# Tuning a minibinder against a DUF4853 domain

The surface this binder covers is a stretch of beta strands and bordering loops on a DUF4853 domain-containing protein from Micrococcales, where exposed hydrophobic side chains lie among charged and polar ones. Every structure and binding effect described here is predicted by computation, not measured.

Target sequence: MLLSGCAPAAPDSTRNLTWEDAKSDAQAMERELAALIPPDVVVSIRQKPTGTLFSCDGVGYRWLGSTTVTVISGTTIESIVRDIEAQYQHSRFTTSTRMTLAGFFELDLRSPATTESYLIGENVEGSIWIDSSSACFTLPEGVYPGGDF

Starting binder, 70 residues in four helices: MFTKEEYLEKLEELKEQLKEHNSEELFNHFQAGFITLEEFMEFIKEKLKPDEEEYENIEKFLKEDLEKNQ

The two are predicted to dock like this:
């Protein structure tokens, strides 16, 4: 039997993920989630250009970022966040929700496969915050992890 | 240990300090368990540079926040 046309699956790319790619992927998800907010209630969208690195369990680092969507007064943010939750029910993310001690409704999206996570909810009155945590990556030798990325 | 009113006041104080360092969202990650108390306190020490008394007060507040969120 000669060669099939099927190549093996790509190697585990998390071993080769750069911080730039991890950031780019997380920021793309922040924008995807922000785009689910009805445009007629959106006043502004601000995506932070840099983020912070934290350790990833056992190896490497993860990139943490944020996008803030300011909405018009009187918007029922919990309803919007529940609509977002519904869209991810059969996705690569496990979903969960909670009320924070400050009384804000929050959706948590977690990817078991990549360890990505995204928090969506009201953090400051009148805003929807989309806070990202990237897949794990390693830093190049000599890069100080405590700066802005 | 904190009343709800006292908790909200201390929360607002910490959020203002984090906002000054463009890192207010990290409190959300902390509450969700994405960063640990130890990791967050190390970030706070490096970026906010609190004196010893302020550092201990922030740590006490964050410990209580974790207890109330369970």
């Amino acid at each position: 039997m000669l060669l099939s046309g099927c190549a093996p699956a790509a190697p585990d790319s998390t071993r080769n993920l750069t911080w730039e790619d991890a950031k780019s992927d997380a920021q793309a998800m922040e924008r995807e989630l922000a785009a689910l907010i009805p445009p007629d209630v959106v006043v502004s969208i601000r995506q932070k250009p840099t983020g912070t690195l934290f350790s990833c369990d056992g190896v490497g680092y993860r990139w943490l970022g944020s996008t803030t969507v300011t909405v018009i007064s009187g918007t029922t943010i919990e309803s919007i966040v529940r609509d977002i939750e519904a869209q991810y029910q059969h996705s690569r993310f496990t979903t969960s929700t909670r009320m924070t001690l400050a009384g804000f409704f929050e959706l948590d999206l977690r990817s078991p496969a990549t360890t990505e996570s995204y928090l969506i909810g009201e953090n400051v009155e009148g805003s929807i915050w989309i806070d990202s945590s990237s897949a794990c990556f390693t830093l190049p030798e000599g890069v100080y992890p405590g700066g802005d990325f | 240990m904190f009343t709800k009113e006292e908790y909200l006041e201390k929360l607002e104080e910490l959020k203002e300090q984090l906002k000054e360092h463009n890192s207010e969202e990290l409190f959300n990650h902390f509450q969700a368990g994405f960063i640990t108390l130890e990791e967050f306190m190390e970030f706070i020490k490096e970026k906010l540079k609190p004196d010893e008394e302020e550092y201990e007060n922030i740590e006490k507040f964050l410990k209580e926040d974790l207890e109330k969120n369970q």

Each mutant is made from, and compared with, the parent sequence, meaning the best design up to that point. All changes are in the binder.

## Helix 3 and the ends of helix 2

With A32G+E39R, the modelled interface deteriorates sharply. A32 in helix 2 originally rests on target L119, while E39 in helix 3 lies against target F54, hydrogen-bonds to S55 and forms a salt bridge with R62. The mutant docks differently, with R39 pairing with target E106 and D131. Repulsion from R62 could be responsible, but so could glycine loosening the helix.

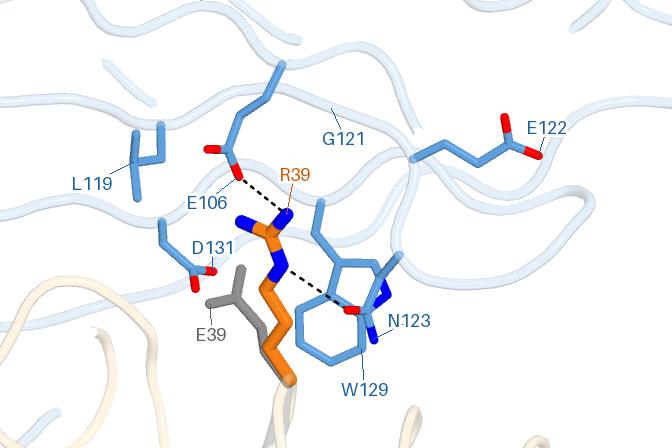
E39R near target E106, N123 and D131, with the old binder laid onto the new pose, the old side chain gray, the new one orange and target residues blue. Each close-up shows one of several predicted models, with close polar atoms joined by dashes; the text counts only contacts that most of the models share.

N22D+Q31A gives higher predicted affinity and becomes the parent sequence. Loop residue 22 keeps its backbone hydrogen bond and packing with target K48, and its new carboxylate adds a salt bridge to target R46. Residue 31 only grazes the target before and after. An acid beside two basic residues is the likelier explanation, though neither change is tested alone.

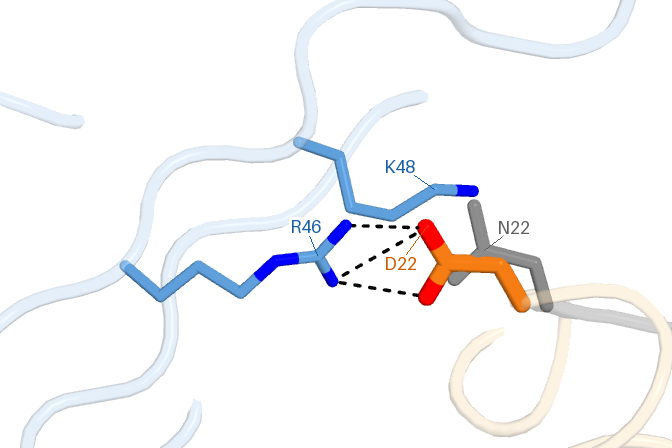
N22D beside target R46 and K48.

L8V+E39I is predicted to be very harmful. In the parent sequence, L8 in helix 1 touches target A102, and E39 pairs with target R62. Valine has less reach and isoleucine has no charge, but the mutant cannot be placed reliably on the target, so there are no new contacts to interpret.

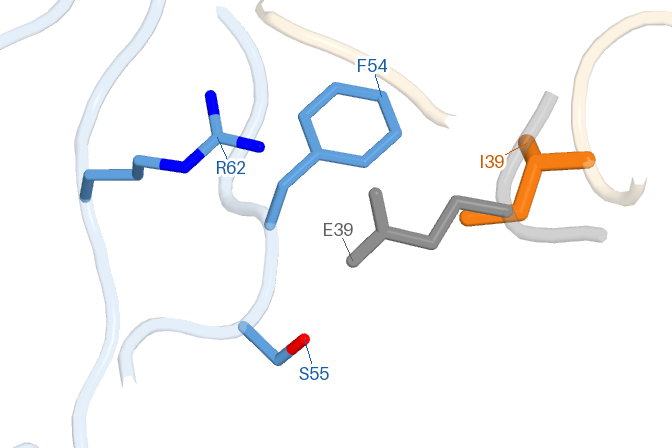
E39I with target F54, S55 and R62.

Predicted affinity is lower for A31L+E39Q. Leucine, like alanine, only brushes target R98. Q39 stays on target F54 but exchanges the R62 salt bridge for hydrogen bonds to S55, and binder L8 and K68 lose their hold on the target's L101–A102 loop. Either change could be responsible.

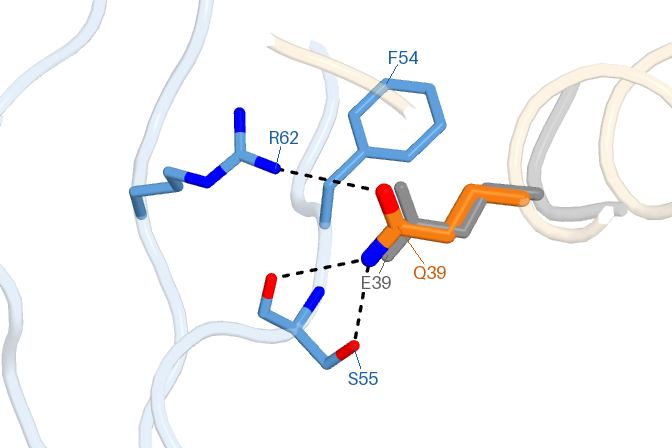
E39Q alongside target F54, S55 and R62.

E46K leaves predicted affinity about where it was, and the parent sequence stays. This helix 3 residue gives up its hydrogen bond to target Y144, which lysine scarcely reaches. Tolerance of a charge reversal suggests that the bond contributes little.

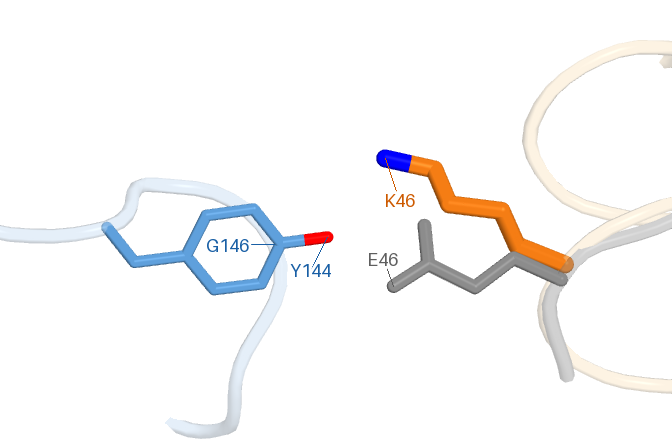
E46K near target Y144 and G146.

E39D is predicted to be harmless, but is not adopted. The shorter acid still sits against target F54 and loses the salt bridge to R62. That bridge therefore looks dispensable, at least while residue 39 stays negative, and its loss alone is a weak explanation for the earlier results.

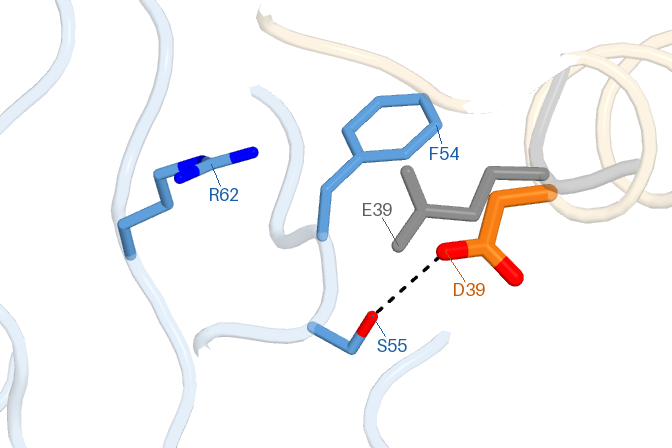
E39D with target F54, S55 and R62.

## The central strands and their charged border

The modelled interface deteriorates greatly with F34N+F43P. Loop residue F34 lies across target R110, S117 and L119, whereas asparagine replaces that packing with hydrogen bonds to R110 and S117. F43 covers target T52 and F54, but proline hardly reaches F54 and may also distort helix 3. Removing either aromatic ring could be costly.

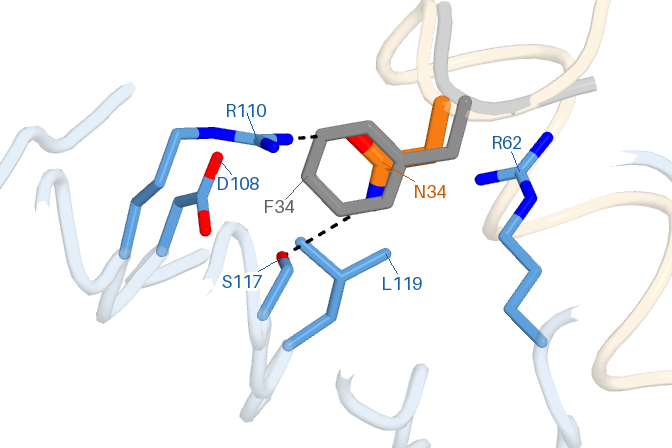
F34N among target R110, S117 and L119.

H29L makes little difference to predicted affinity and is not kept. The helix 2 histidine contacts target L64 and D131 and hydrogen-bonds to the backbone of S132. Leucine loses the bond but keeps the packing and adds target L119, so hydrophobic contact may compensate.

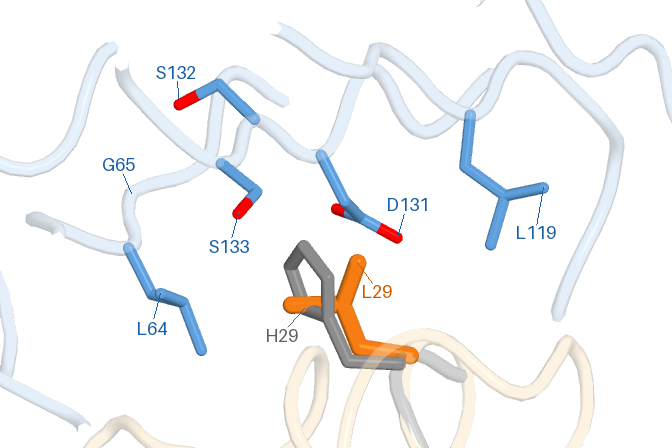
H29L with target L64, L119, D131 and S132.

Predicted affinity is far lower with L26V. L26 in helix 2 spans target F54 and L64, while valine reaches only F54, and contacts made by binder L8, K15 and K68 also disappear. This single change suggests that the hydrophobic patch needs leucine's length, although valine's poorer fit in helices may contribute.

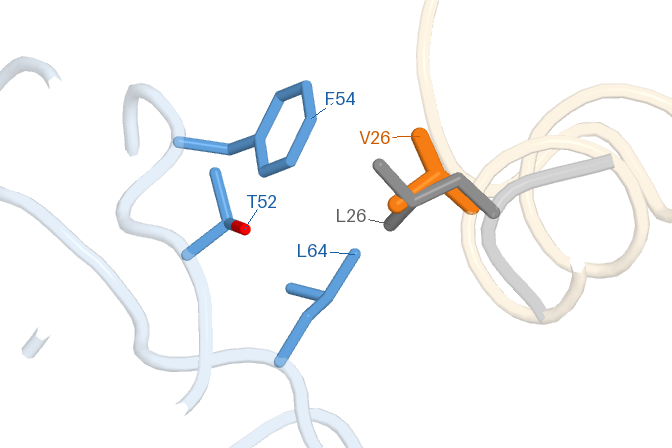
L26V beside target T52, F54 and L64.

L8N+F43Y is predicted to be harmful. Tyrosine preserves the packing on target T52 and F54, but N8 finds no lasting replacement for leucine's contact with target A102, and neighbouring binder Y7 leaves target L101. Weaker helix 1 packing is a plausible cause, though the added tyrosine hydroxyl cannot be excluded.

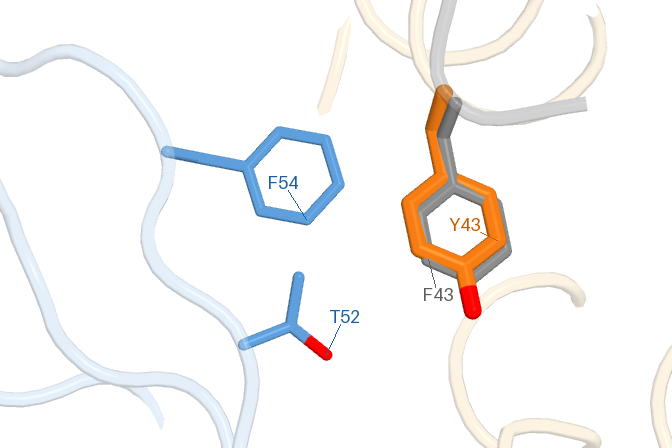
F43Y with target T52 and F54.

With F34K, the modelled interface improves, and the change joins N22D+Q31A in the parent sequence. Lysine retains the backbone hydrogen bond to target R62 and the contact with L119, and adds a salt bridge to D108. The backbone of binder A31 also gains a hydrogen bond to target R98. A long hydrocarbon stem with a charged tip seems to suit this mixed surface, despite the nearby positive charge of target R110.

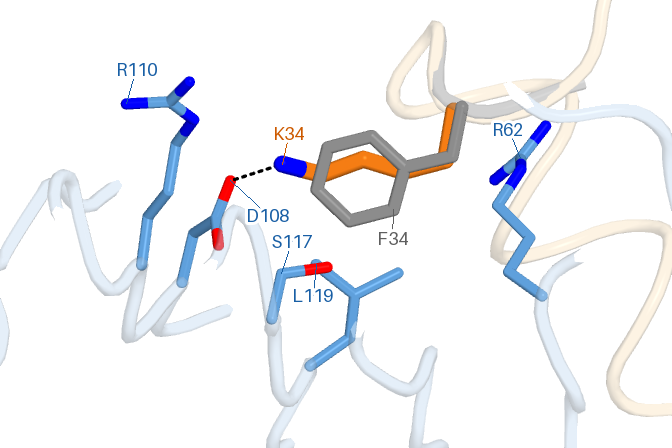
F34K among target R62, D108, R110 and L119.

## Along helix 2 and the neighbouring loop and helix

E24I is predicted to be harmless, and the parent sequence stays as it is. Glutamate and isoleucine both lean on target W129 from early in helix 2, so this contact apparently does not need a negative charge.

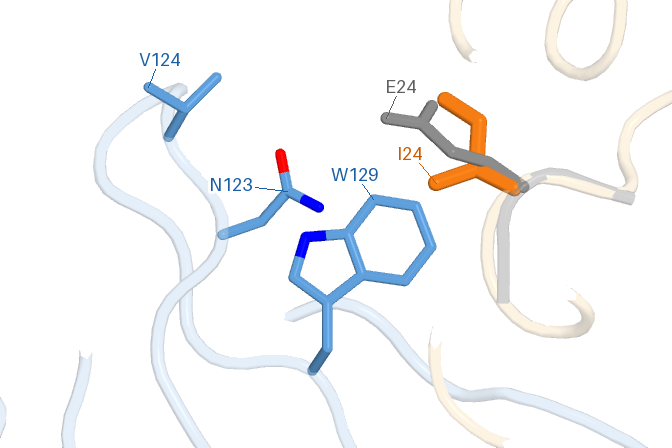
E24I near target N123, V124 and W129.

E24K+N28Q lowers predicted affinity. K24 still touches target W129, and Q28 keeps asparagine's packing on target N123 and hydrogen bond to D131, even adding a bond to N123. These local contacts do not explain the decline. Binder L26 does lose target L64, which may mean that helix 2 sits less snugly.

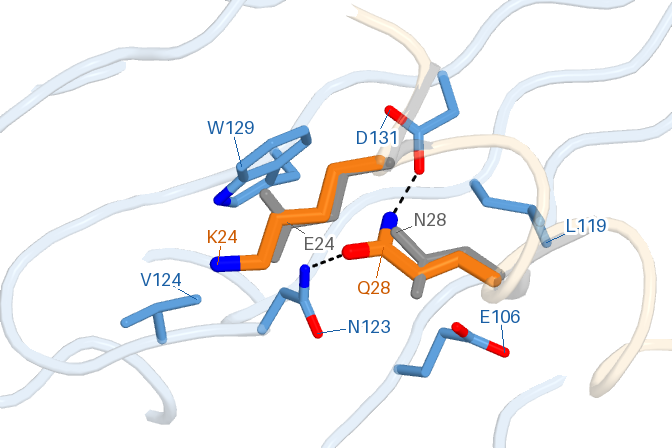
E24K+N28Q with target N123, W129 and D131.

H29I+I35V makes the modelled interface deteriorate severely. H29 in the current parent sequence touches target L64, L119 and D131, and isoleucine misses L119. Loop residue 35 stays on target F54 with a smaller side chain, while binder K15 loses its hydrogen bonds to target N123. Poorer packing at either changed site could account for the result.

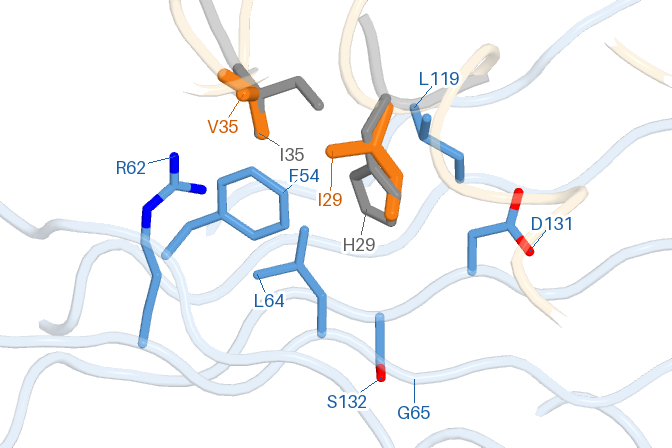
H29I+I35V beside target F54, L64, L119 and D131.

Predicted affinity is essentially unchanged by E46R, which is not carried forward. Arginine trades the hydrogen bond with target Y144 for packing on G146 and a bond to its backbone. As with lysine here, the result suggests a permissive edge of the interface.

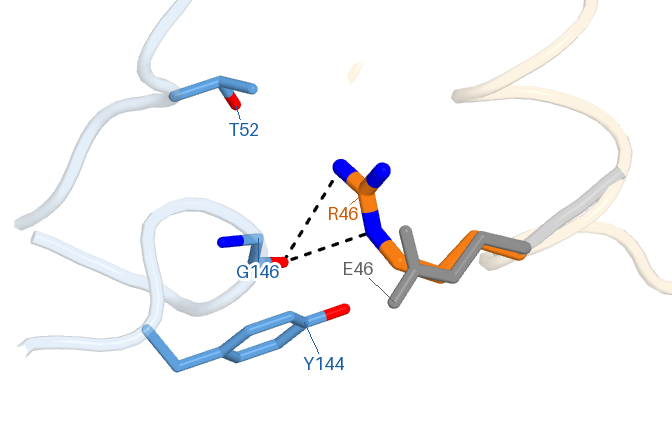
E46R near target Y144 and G146.

I35Q is predicted to be strongly harmful. Glutamine still meets target F54, as isoleucine does, but binder Y7, L8 and K15 all lose contacts. A polar amide is probably a poor cover for the aromatic ring, and the effect appears to spread to helix 1.

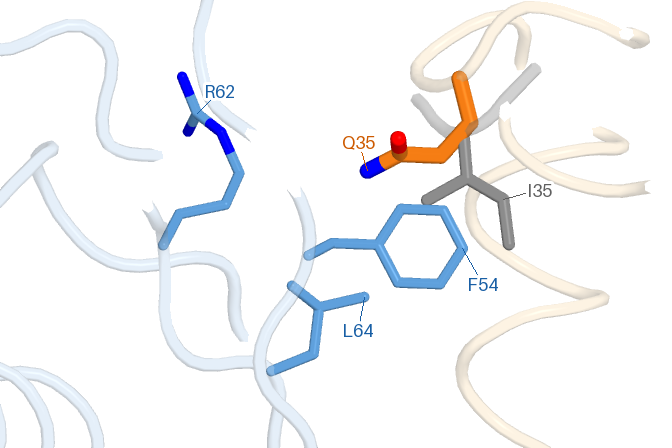
I35Q with target F54, R62 and L64.

For H29R+K47Y, predicted affinity is lower. R29 gains hydrogen bonds to the backbone of target G65 and S132 but gives up L119. Y47 in helix 3 packs against and bonds to target G147, which lysine only skims. Meanwhile binder L8 and K15 lose their contacts with target A102 and N123, and the added bonds apparently fail to make up for the losses.

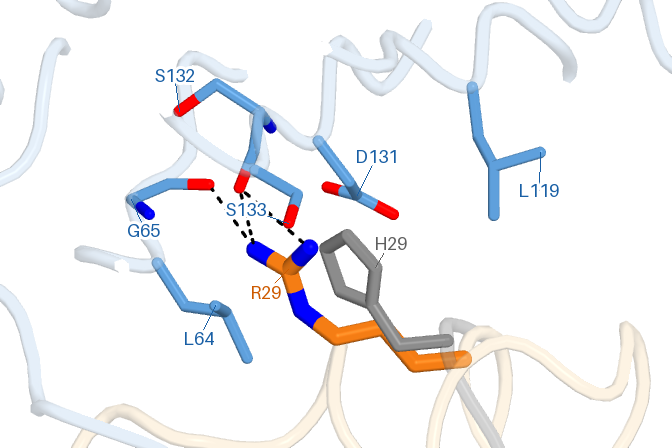
H29R among target L64, G65, L119 and S132.

The modelled interface deteriorates with N28E. Asparagine hydrogen-bonds to target D131, whereas glutamate keeps the packing on N123 but loses that bond and approaches target E106. This acidic patch probably prefers a neutral hydrogen-bond donor to another negative charge.

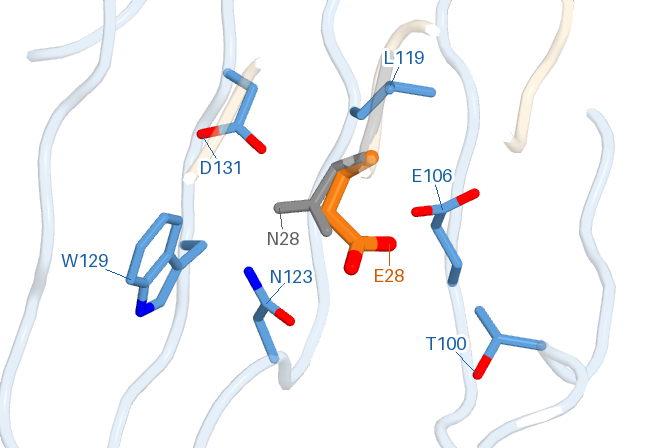
N28E beside target E106, N123 and D131.

E24I+H29T is predicted to be harmful. I24 remains on target W129, but T29 reaches only L64, losing L119 and D131. Because E24I alone is neutral in the same parent sequence, the short threonine is the likely cause.

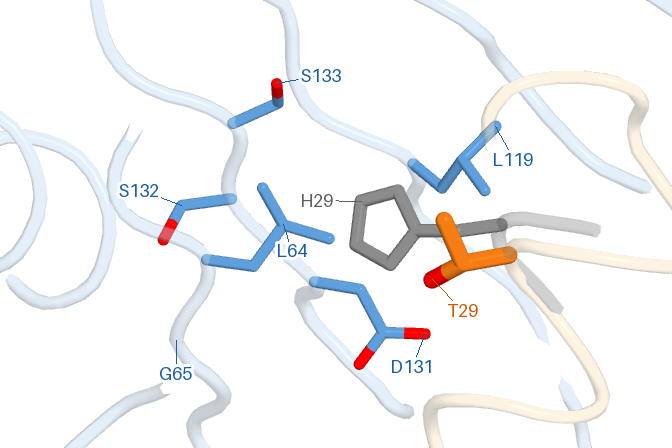
H29T with target L64, L119 and D131.

## The interface as a whole

The best design carries N22D+Q31A+F34K. Its predicted affinity is far higher than that of the starting binder, and its interface is modelled with confidence.

Final sequence: MFTKEEYLEKLEELKEQLKEHDSEELFNHFAAGKITLEEFMEFIKEKLKPDEEEYENIEKFLKEDLEKNQ

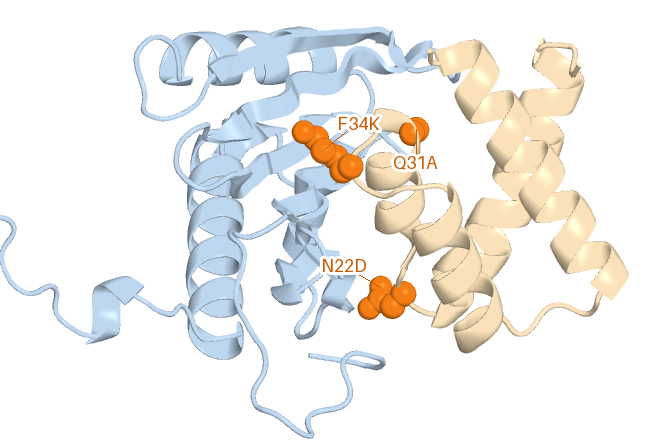
The final complex, with the target pale blue, the binder pale orange and the side chains that differ from the start as orange spheres.

The predictions favor a hydrophobic centre, with binder L26, I35 and F43 gathered on target F54 and L26 also reaching L64. Single changes support leucine at 26 and isoleucine at 35, whereas F43 is only altered in pairs. Position 29 appears to need a side chain that spans target L64, L119 and D131, as histidine or leucine can. To one side, binder Y7 and L8 cover target L101 and A102 while binder K15 bonds to target N123, and many poorer mutants lose some of these contacts.

Around that centre, the predictions favor matching the local charge: aspartate at 22 near target R46 and K48 (tested only together with alanine at 31), lysine at 34 for target D108, and neutral asparagine at 28 for target D131. Either acid serves at 39, position 46 accepts either charge, and position 24 tolerates isoleucine. The changes to avoid, according to the models, are short beta-branched residues at 26 or 29, a polar residue at 35, and an acid at 28.